# Side-chain preferences of a minibinder for a Chryseobacterium HRDC domain-containing protein

Target sequence: MMKIKVLQIRISERFQHPDECLVNDFLDRHEIIQMNAKLIEDETNYWSILIYYKNKSASTVPQKFFVASEKELSEDEKLIFSELRKWRMSKSKDLRLMPFMICHNTHLFSIAKYKPQTAEELLHIKGFNESKIKKYGLEIIEVLQNV

Starting minibinder, 83 residues: GKKRERAVEAIANAFFRAISKSKAKFVEIEIVAPNSKGTSKLWRLILKKAKLSGSEKLRKHRALKELLKTGKRVTINLRFKKS

In silico complex, binder last:
């Protein structure tokens, strides 16, 4: 069954790379039937991209987004990582768990660079499953929105 | 300008990534612009993917970018066809 998705690529130093990552990930995970793109000129120029697609048949799991090291993060992304680390420490104390039981540093690096906009988008992060998203997803998105 | 070149590069890369990933035999790329009477086609290309080699792919990628640099209010359509 054909489905429709709307994505954007904001042409700015802050958002272009994350937006491109989301588009590329979507293109990798679905069978694309048709794409339509229009440049919208506003305060921040962006491409509005309408994608007609089908879900892929049962096949190899797509490559997940992964950042191995803090050195791969920009200064702004390191700030995000710092706020995520503070959240993880607070959460670990509340639940009486070790921090790594919440999530690993590589998860936080990956989230800081990927900049998910919804909890569902955390499925693109290597090592994040539906259980972790259900437990922590909305809190993680809230941290990102306040940075 | 520099912002336009970045915008053109971004969408050209996305389209050619989609082309590279597709298993369809044919790809149609269409660029249209609005005018006072409706829309007019600026450029239309139908490619058989088997003939889209590395050098030919680079040539078409560059051609797409050059066309996009001239138009401000264009819509780009990409369609995958099995035959």
């Amino acid at each position: 069954m054909m489905k429709i998705k709307v994505l954007q690529i904001r042409i700015s130093e802050r958002f272009q790379h994350p937006d491109e990552c989301l588009v590329n990930d979507f293109l990798d995970r679905h069978e694309i039937i048709q794409m339509n793109a229009k440049l919208i000129e506003d305060e921040t120029n962006y491409w509005s991209i309408l994608i007609y697609y089908k879900n892929k048949s049962a096949s190899t799991v797509p490559q997940k987004f992964f950042v191995a090291s803090e050195k791969e993060l920009s200064e702004d992304e390191k700030l995000i990582f710092s706020e995520l680390r503070k959240w993880r420490m607070s959460k670990s104390k509340d639940l009486r768990l070790m921090p790594f039981m919440i999530c690993h540093n590589t998860h936080l690096f990956s989230i800081a660079k990927y900049k998910p906009q919804t909890a569902e988008e955390l499925l693109h992060i290597k090592g994040f499953n539906e259980s972790k998203i259900k437990k922590y997803g909305l809190e993680i998105i809230e941290v990102l929105q306040n940075v | 300008g520099k912002k336009r070149e970045r915008a053109v590069e971004a969408i050209a890369n996305a389209f050619f990534r989609a082309i590279s990933k597709s298993k369809a035999k044919f790809v149609e790329i269409e660029i249209v612009a609005p005018n006072s009477k409706g829309t007019s086609k600026l450029w239309r290309l139908i490619l058989k993917k088997a003939k889209l080699s590395g050098s030919e792919k680079l040539r078409k990628h560059r051609a797409l970018k050059e066309l996009l640099k001239t138009g401000k209010r264009v819509t780009i359509n990409l369609r995958f066809k099995k035959s």

The site on this HRDC domain-containing protein combines an exposed strand edge with a hydrophobic surface. Binder strand 3 pairs with the backbone of target Ile33, Met35 and Ala37, while binder helix 1 lies across target Ile11, Leu27, Trp47 and Ile49. Both chains have an isoleucine at position 11.

All structures and binding effects described here are computed, and none has been measured. Each mutant is built on, and compared with, the best design so far, called the incumbent. Mutations always refer to the binder.

## The hydrophobic face and the strand edge

Once p.Ala10Gly/p.Phe80Leu is made, the predicted interaction is severely undermined. Binder Ala10 grazes target Ile9, Gln16 and Glu20, and binder Phe80 rests on target Ile32 and Ile33, but the mutant cannot be placed reliably. Glycine may loosen the helix, although the two effects are not separated.

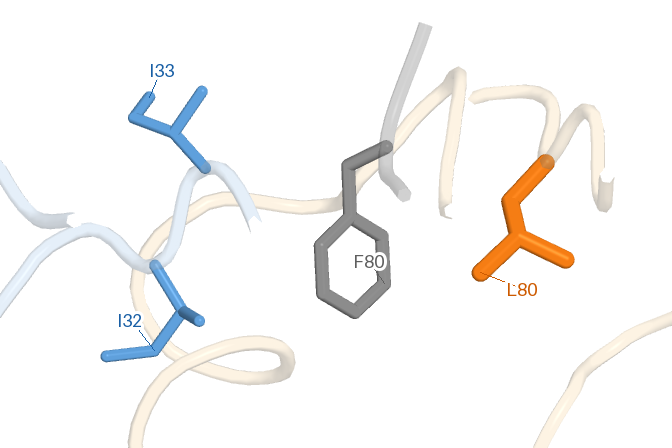
Close-up of p.Phe80Leu, with the old side chain gray, the new one orange, and target Ile32 and Ile33 blue. Only one of the repeated predictions is pictured each time, with dashes for its possible hydrogen bonds; the text counts only contacts that most of the models share.

The predicted affinity of p.Ile11Val/p.Phe80His comes out far behind the incumbent's, with no dependable binding mode. Binder Ile11 normally sits against target Ala37, Trp47 and Ile49. Valine may underfill that space, while histidine brings a more polar ring to target Ile32 and Ile33.

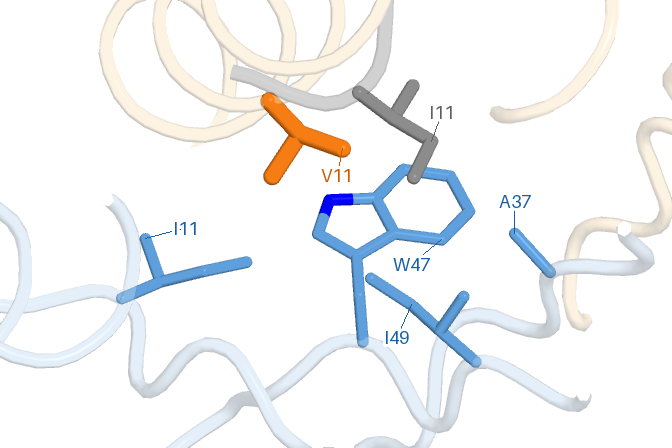
Mutation p.Ile11Val amid target Ile11, Ala37, Trp47 and Ile49.

The p.Val8Ile/p.Leu78Ile mutant is expected to bind about as strongly as the incumbent, which stays. Binder position 8 makes no lasting target contact with either side chain. Binder Ile78 keeps the backbone hydrogen bond to target Met35 but loses leucine's packing there, suggesting that the pairing matters more than that side-chain contact.

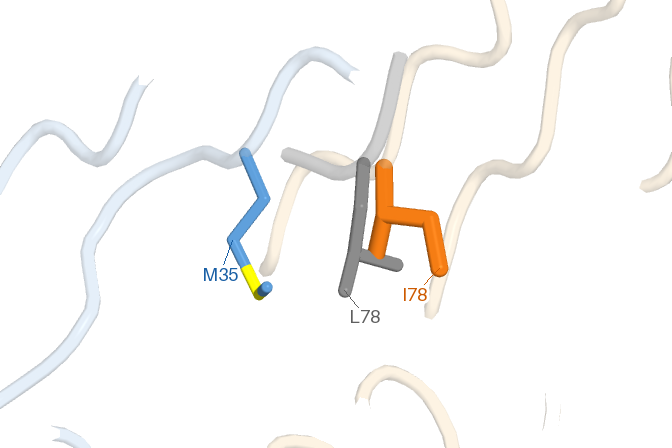
Mutation p.Leu78Ile beside target Met35.

With p.Ala7Phe/p.Ile11Met, the modelled interaction is greatly weakened, and no clear complex emerges. Binder Ala7 lies against target Ile11 and hydrogen-bonds through its backbone to target Trp47, so there is probably little room for a phenyl ring. Flexible methionine may also fit less well than branched isoleucine.

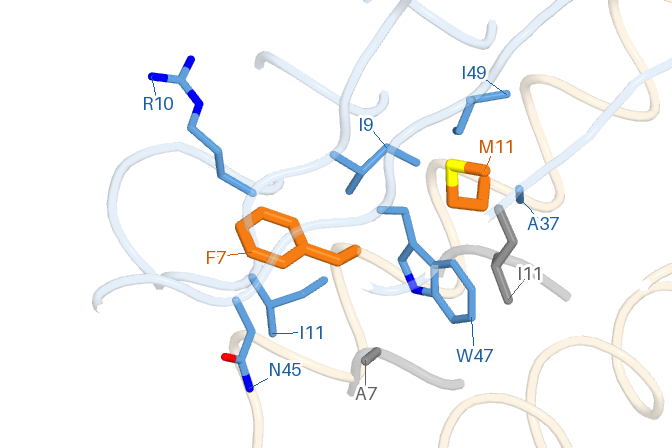
Mutations p.Ala7Phe/p.Ile11Met near target Ile11, Ala37, Trp47 and Ile49.

Set against the incumbent, p.Ile11Thr/p.Val74Leu falls far behind in computed affinity, and its placement is uncertain. Threonine plausibly puts a hydroxyl into the nonpolar patch around target Trp47. Binder Val74 only brushes target Ala37, Lys38 and Leu39, though its enlargement could also contribute.

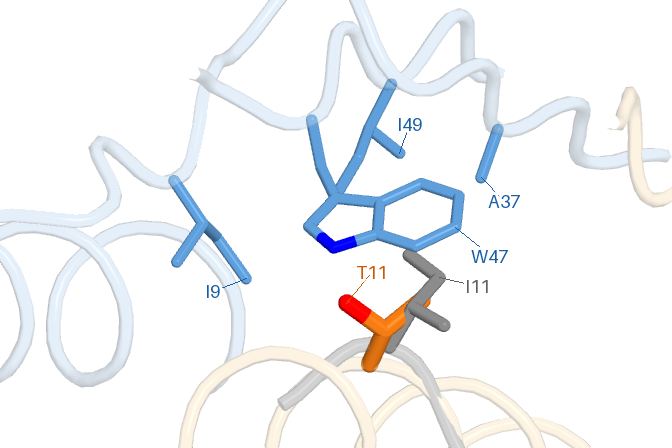
Mutation p.Ile11Thr with target Ile9, Ala37, Trp47 and Ile49.

## Along the pairing strand

The p.Arg79Leu/p.Phe80Gln mutant is predicted to bind far less strongly than the incumbent. It replaces binder Arg79, which leans on target Gln34, and offers a polar amide to target Ile32 and Ile33. Lost hydrophobic cover is a reasonable inference, but there is no trustworthy structure to check it against.

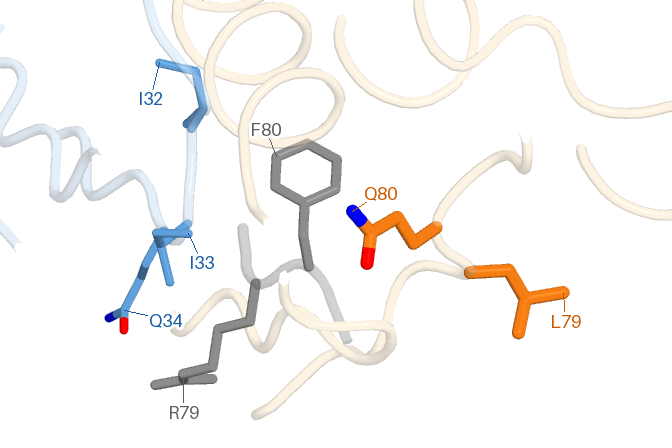
Mutations p.Arg79Leu/p.Phe80Gln alongside target Ile32, Ile33 and Gln34.

Once p.Ala18Glu/p.Leu78Pro is introduced, the predicted interaction deteriorates sharply and loses its defined geometry. Glutamate adds bulk and charge where binder Ala18 meets target Leu27. Proline lacks an amide hydrogen and would be expected to disturb strand pairing at target Met35. Either could suffice.

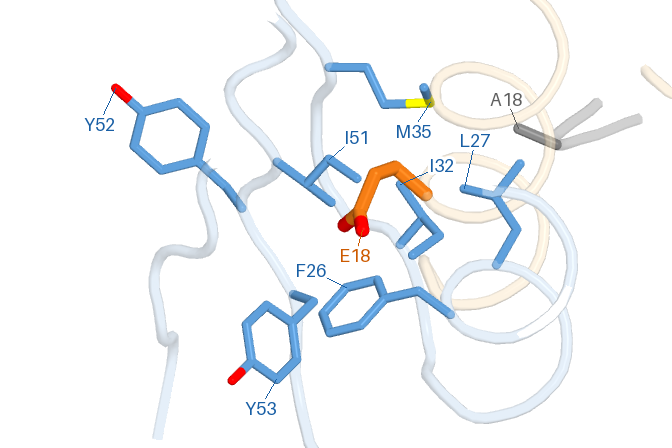
Mutation p.Ala18Glu near target Phe26, Leu27, Ile32 and Met35.

The computed affinity of p.Thr75Trp/p.Phe80Leu comes out ahead, and this mutant becomes the incumbent. Where threonine only skimmed the target strand, binder Trp75 lies against target Lys38, whose long aliphatic segment suits an indole ring. Binder Leu80 keeps the packing with target Ile32 and the backbone bond to target Ile33, though it no longer packs against the latter. Neither mutation earns sole credit, but leucine is evidently acceptable, which points to p.Ala10Gly in the first mutant.

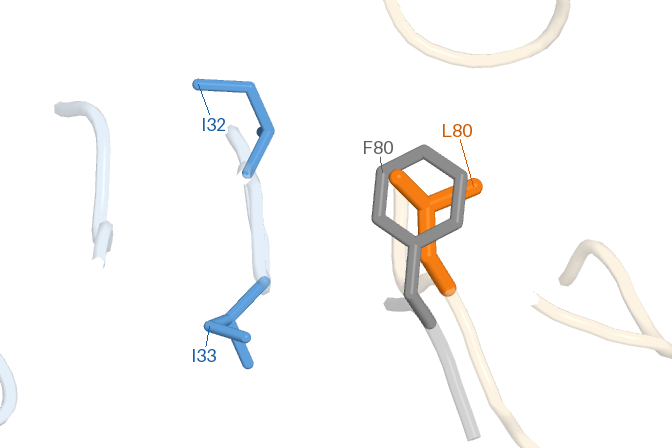
Mutation p.Phe80Leu beside target Ile32 and Ile33.

In the prediction, p.Glu9Ala/p.Trp75Ser binds about as strongly as the incumbent, and it is not retained. Binder position 9 has no persistent target contact before or after. Binder Ser75 scarcely reaches target Ala37 and Lys38, while binder Lys72 gains contact with target Glu41. Either tryptophan is dispensable or other changes offset its loss.

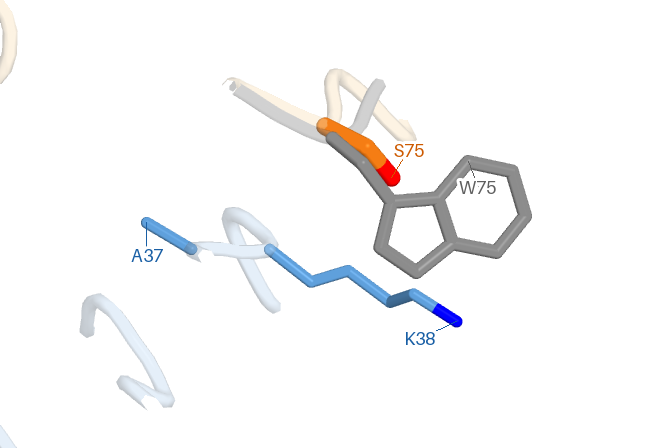
Mutation p.Trp75Ser with target Ala37 and Lys38.

## Helix 1 and its flanking contacts

After p.Ala10Ser/p.Leu67Arg, the modelled interaction is badly undermined, leaving no credible arrangement of the chains. Binder Leu67, in helix 2, rests on target Trp47, so arginine brings charge to a hydrophobic contact. Serine is also a poorer helix former than alanine, which makes only light target contact here.

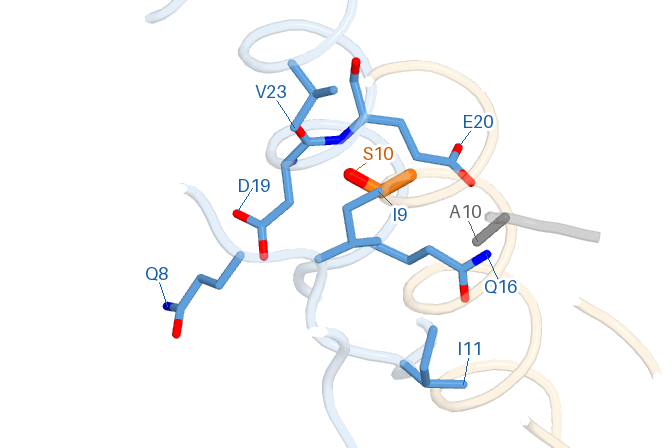
Mutation p.Ala10Ser near target Ile9, Ile11, Gln16 and Glu20.

In predicted affinity, p.Arg17Ala/p.Ile76Val moves ahead of the incumbent, and both mutations are carried forward. Binder Ala17 gives up arginine's salt bridge to target Asp28 and most of its contact with target Asn24 and Leu27. Binder Val76 preserves the backbone bond to target Ala37 and the packing against target Trp47. Elsewhere, binder Lys21 settles onto target Leu27, and binder Lys82 forms a salt bridge with target Glu31. The smaller side chains may let the binder seat better, though their shares are unknown.

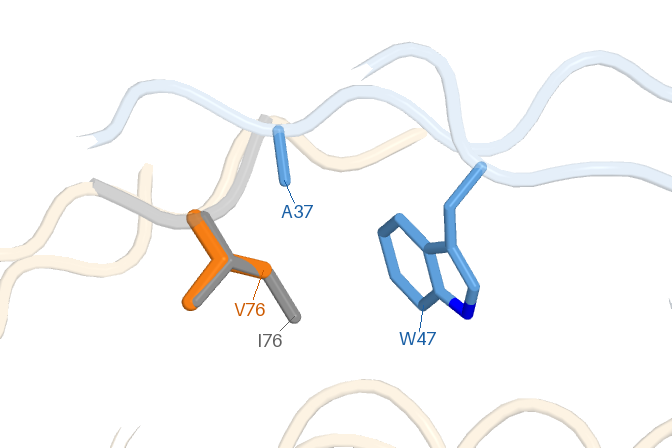
Mutation p.Ile76Val beside target Ala37 and Trp47.

The p.Lys3Phe/p.Phe15Tyr mutant is expected to bind much more weakly than the incumbent, and its orientation is unresolved. Binder Lys3 hardly meets target Ile11 and Glu43, whereas binder Phe15 presses on target Met35 and Ala37. Burying tyrosine's hydroxyl there may be costly, although the new ring at position 3 cannot be excluded as a cause.

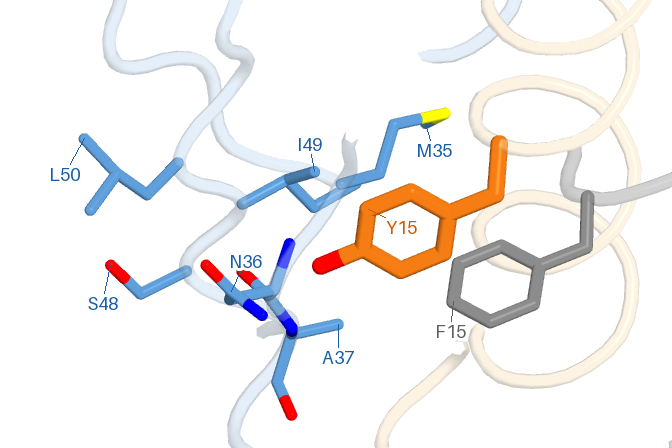
Mutation p.Phe15Tyr near target Met35, Ala37 and Ile49.

Once p.Trp75Thr/p.Lys82Asn is made, the computed interaction is greatly impaired, with no reliable complex. The mutations remove the ring lying on target Lys38 and the charge paired with target Glu31. Since serine was tolerated at binder position 75, suspicion falls on p.Lys82Asn or on the combined loss.

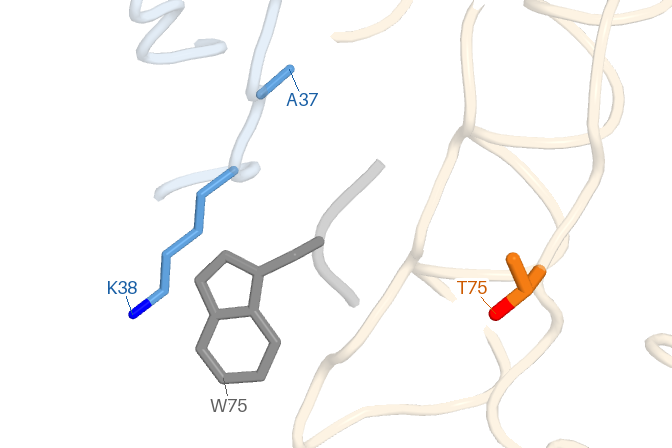
Mutation p.Trp75Thr with target Ala37 and Lys38.

The modelled affinity of p.Lys3Glu/p.Ile11Ala trails the incumbent's by a wide margin, and no definite binding mode remains. The charge reversal is peripheral, but alanine removes most of the side chain lodged against target Ala37, Trp47 and Ile49. A cavity there is the likelier explanation.

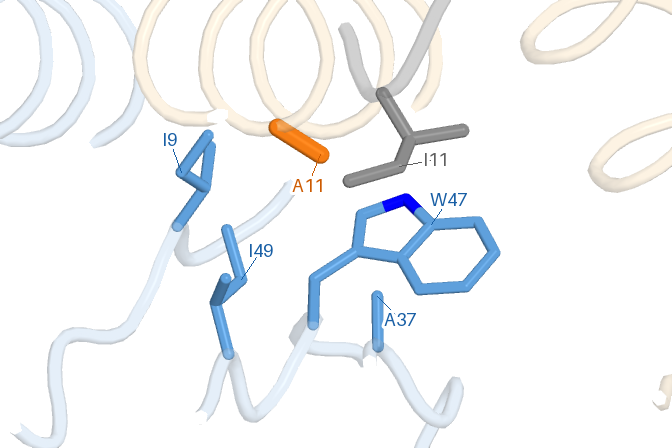
Mutation p.Ile11Ala amid target Ile9, Ala37, Trp47 and Ile49.

Binding by p.Ala7Val/p.Leu80Tyr is predicted to be far weaker than the incumbent's, and its contacts cannot be assigned. Binder Ala7 fits against target Ile11 and Leu39, where valine, like phenylalanine earlier, may be too large. Tyrosine also adds bulk and a hydroxyl beside target Ile32.

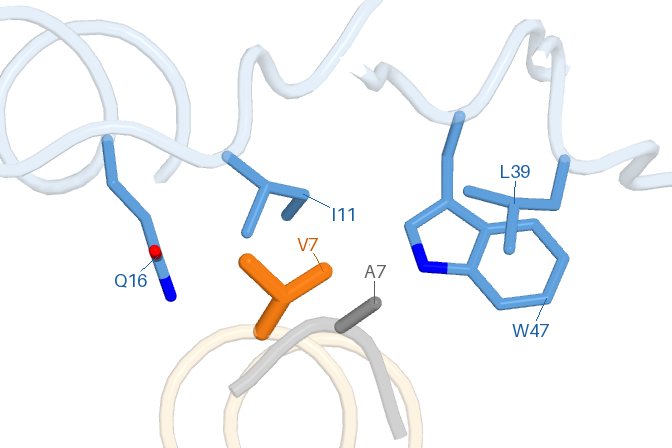
Mutation p.Ala7Val near target Ile11, Gln16, Leu39 and Trp47.

With p.Ala10Asp/p.Trp75Thr, the predicted interaction is heavily undermined and has no settled geometry. Binder Ala10 lies close to target Ile9, Ile11 and Glu20, so aspartate probably faces both partial burial and charge repulsion. Removing tryptophan from target Lys38 may add to the cost.

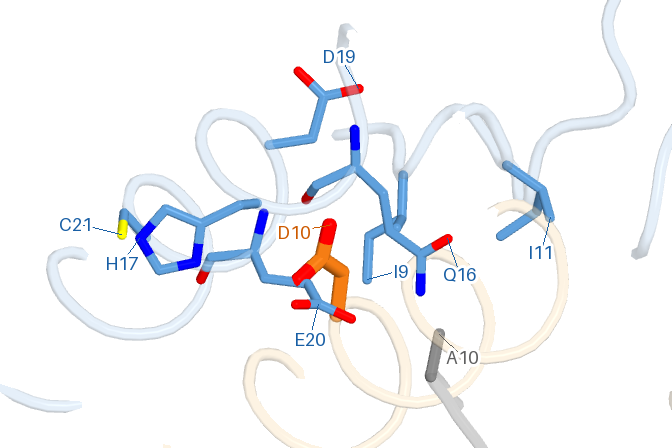
Mutation p.Ala10Asp near target Ile9, Ile11, Gln16 and Glu20.

## The polar rim

The computed affinity of p.Lys3Glu/p.Lys60Phe comes out ahead, making this mutant the incumbent. Binder Glu3 hydrogen-bonds to target Asn45, in place of lysine's glancing contacts with target Ile11 and Glu43. Binder position 60 has no stable target contact in either form, so the contacts reveal no direct role for it. Binder Leu64 now reaches target Trp47, while binder Phe15 loses its packing with target Ala37. The gain cannot be apportioned, but tolerance of glutamate further implicates p.Ile11Ala in their earlier pairing.

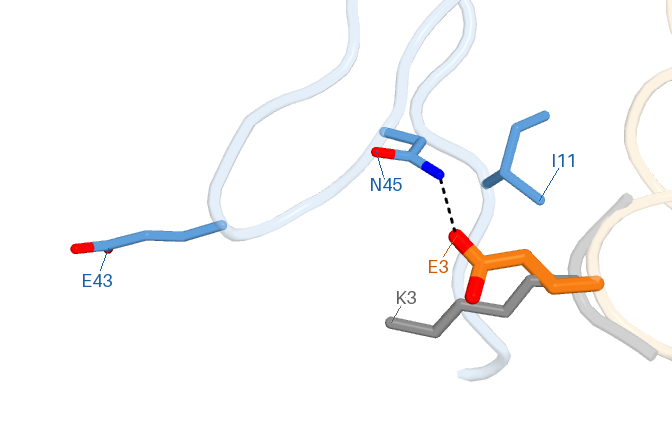
Mutation p.Lys3Glu with target Ile11, Glu43 and Asn45.

The p.Lys21Arg/p.Lys82Arg mutant is predicted to bind about as strongly as the incumbent, which is kept. Both salt bridges, to target Asp28 and Glu31, survive. Binder Arg21 still touches target Leu27 and adds packing against target Asp28, without evident benefit. Either positive side chain appears to serve.

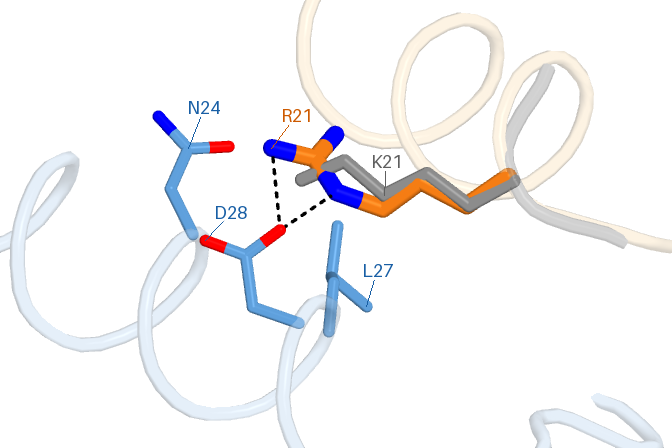
Mutation p.Lys21Arg beside target Asn24, Leu27 and Asp28.

## The interface as a whole

The best design overall carries p.Lys3Glu/p.Arg17Ala/p.Lys60Phe/p.Thr75Trp/p.Ile76Val/p.Phe80Leu. It is predicted to bind far better than the starting design, with a confidently modelled interface.

Final sequence: GKERERAVEAIANAFFAAISKSKAKFVEIEIVAPNSKGTSKLWRLILKKAKLSGSEKLRFHRALKELLKTGKRVWVNLRLKKS

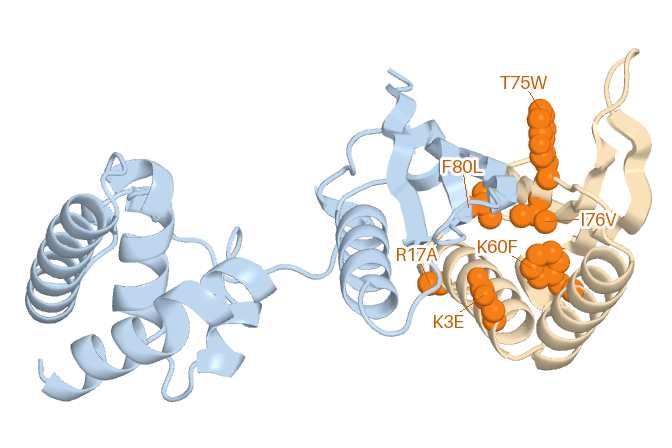
The whole final complex, with the target pale blue, the binder pale orange, and side chains that differ from the start as orange spheres.

The predictions favor a closely fitted, nonpolar face on binder helix 1: alanine at positions 7, 10 and 18, isoleucine at 11 against target Ala37, Trp47 and Ile49, and phenylalanine at 15 against target Met35. Every mutant altering this face fares much worse, although each carries two mutations. Leucines on binder helix 2 extend the cover over target Trp47 and Leu39.

They also favor an unbroken strand pairing binder positions 76, 78 and 80 with target Ala37, Met35 and Ile33, using hydrophobic side chains such as valine, leucine and leucine, respectively. Binder Trp75 can cover target Lys38 but does not appear essential. At the rim, the favored design has positive charges at binder positions 21 and 82 for target Asp28 and Glu31, binder Arg6 paired with target Glu13, and binder Glu3 bonded to target Asn45. The salt bridge from binder position 17 is expendable.

The predictions argue against enlarging binder positions 7, 10 and 18, placing glycine at 10, shrinking 11, adding polar groups to the hydrophobic contacts, and putting proline in the pairing strand.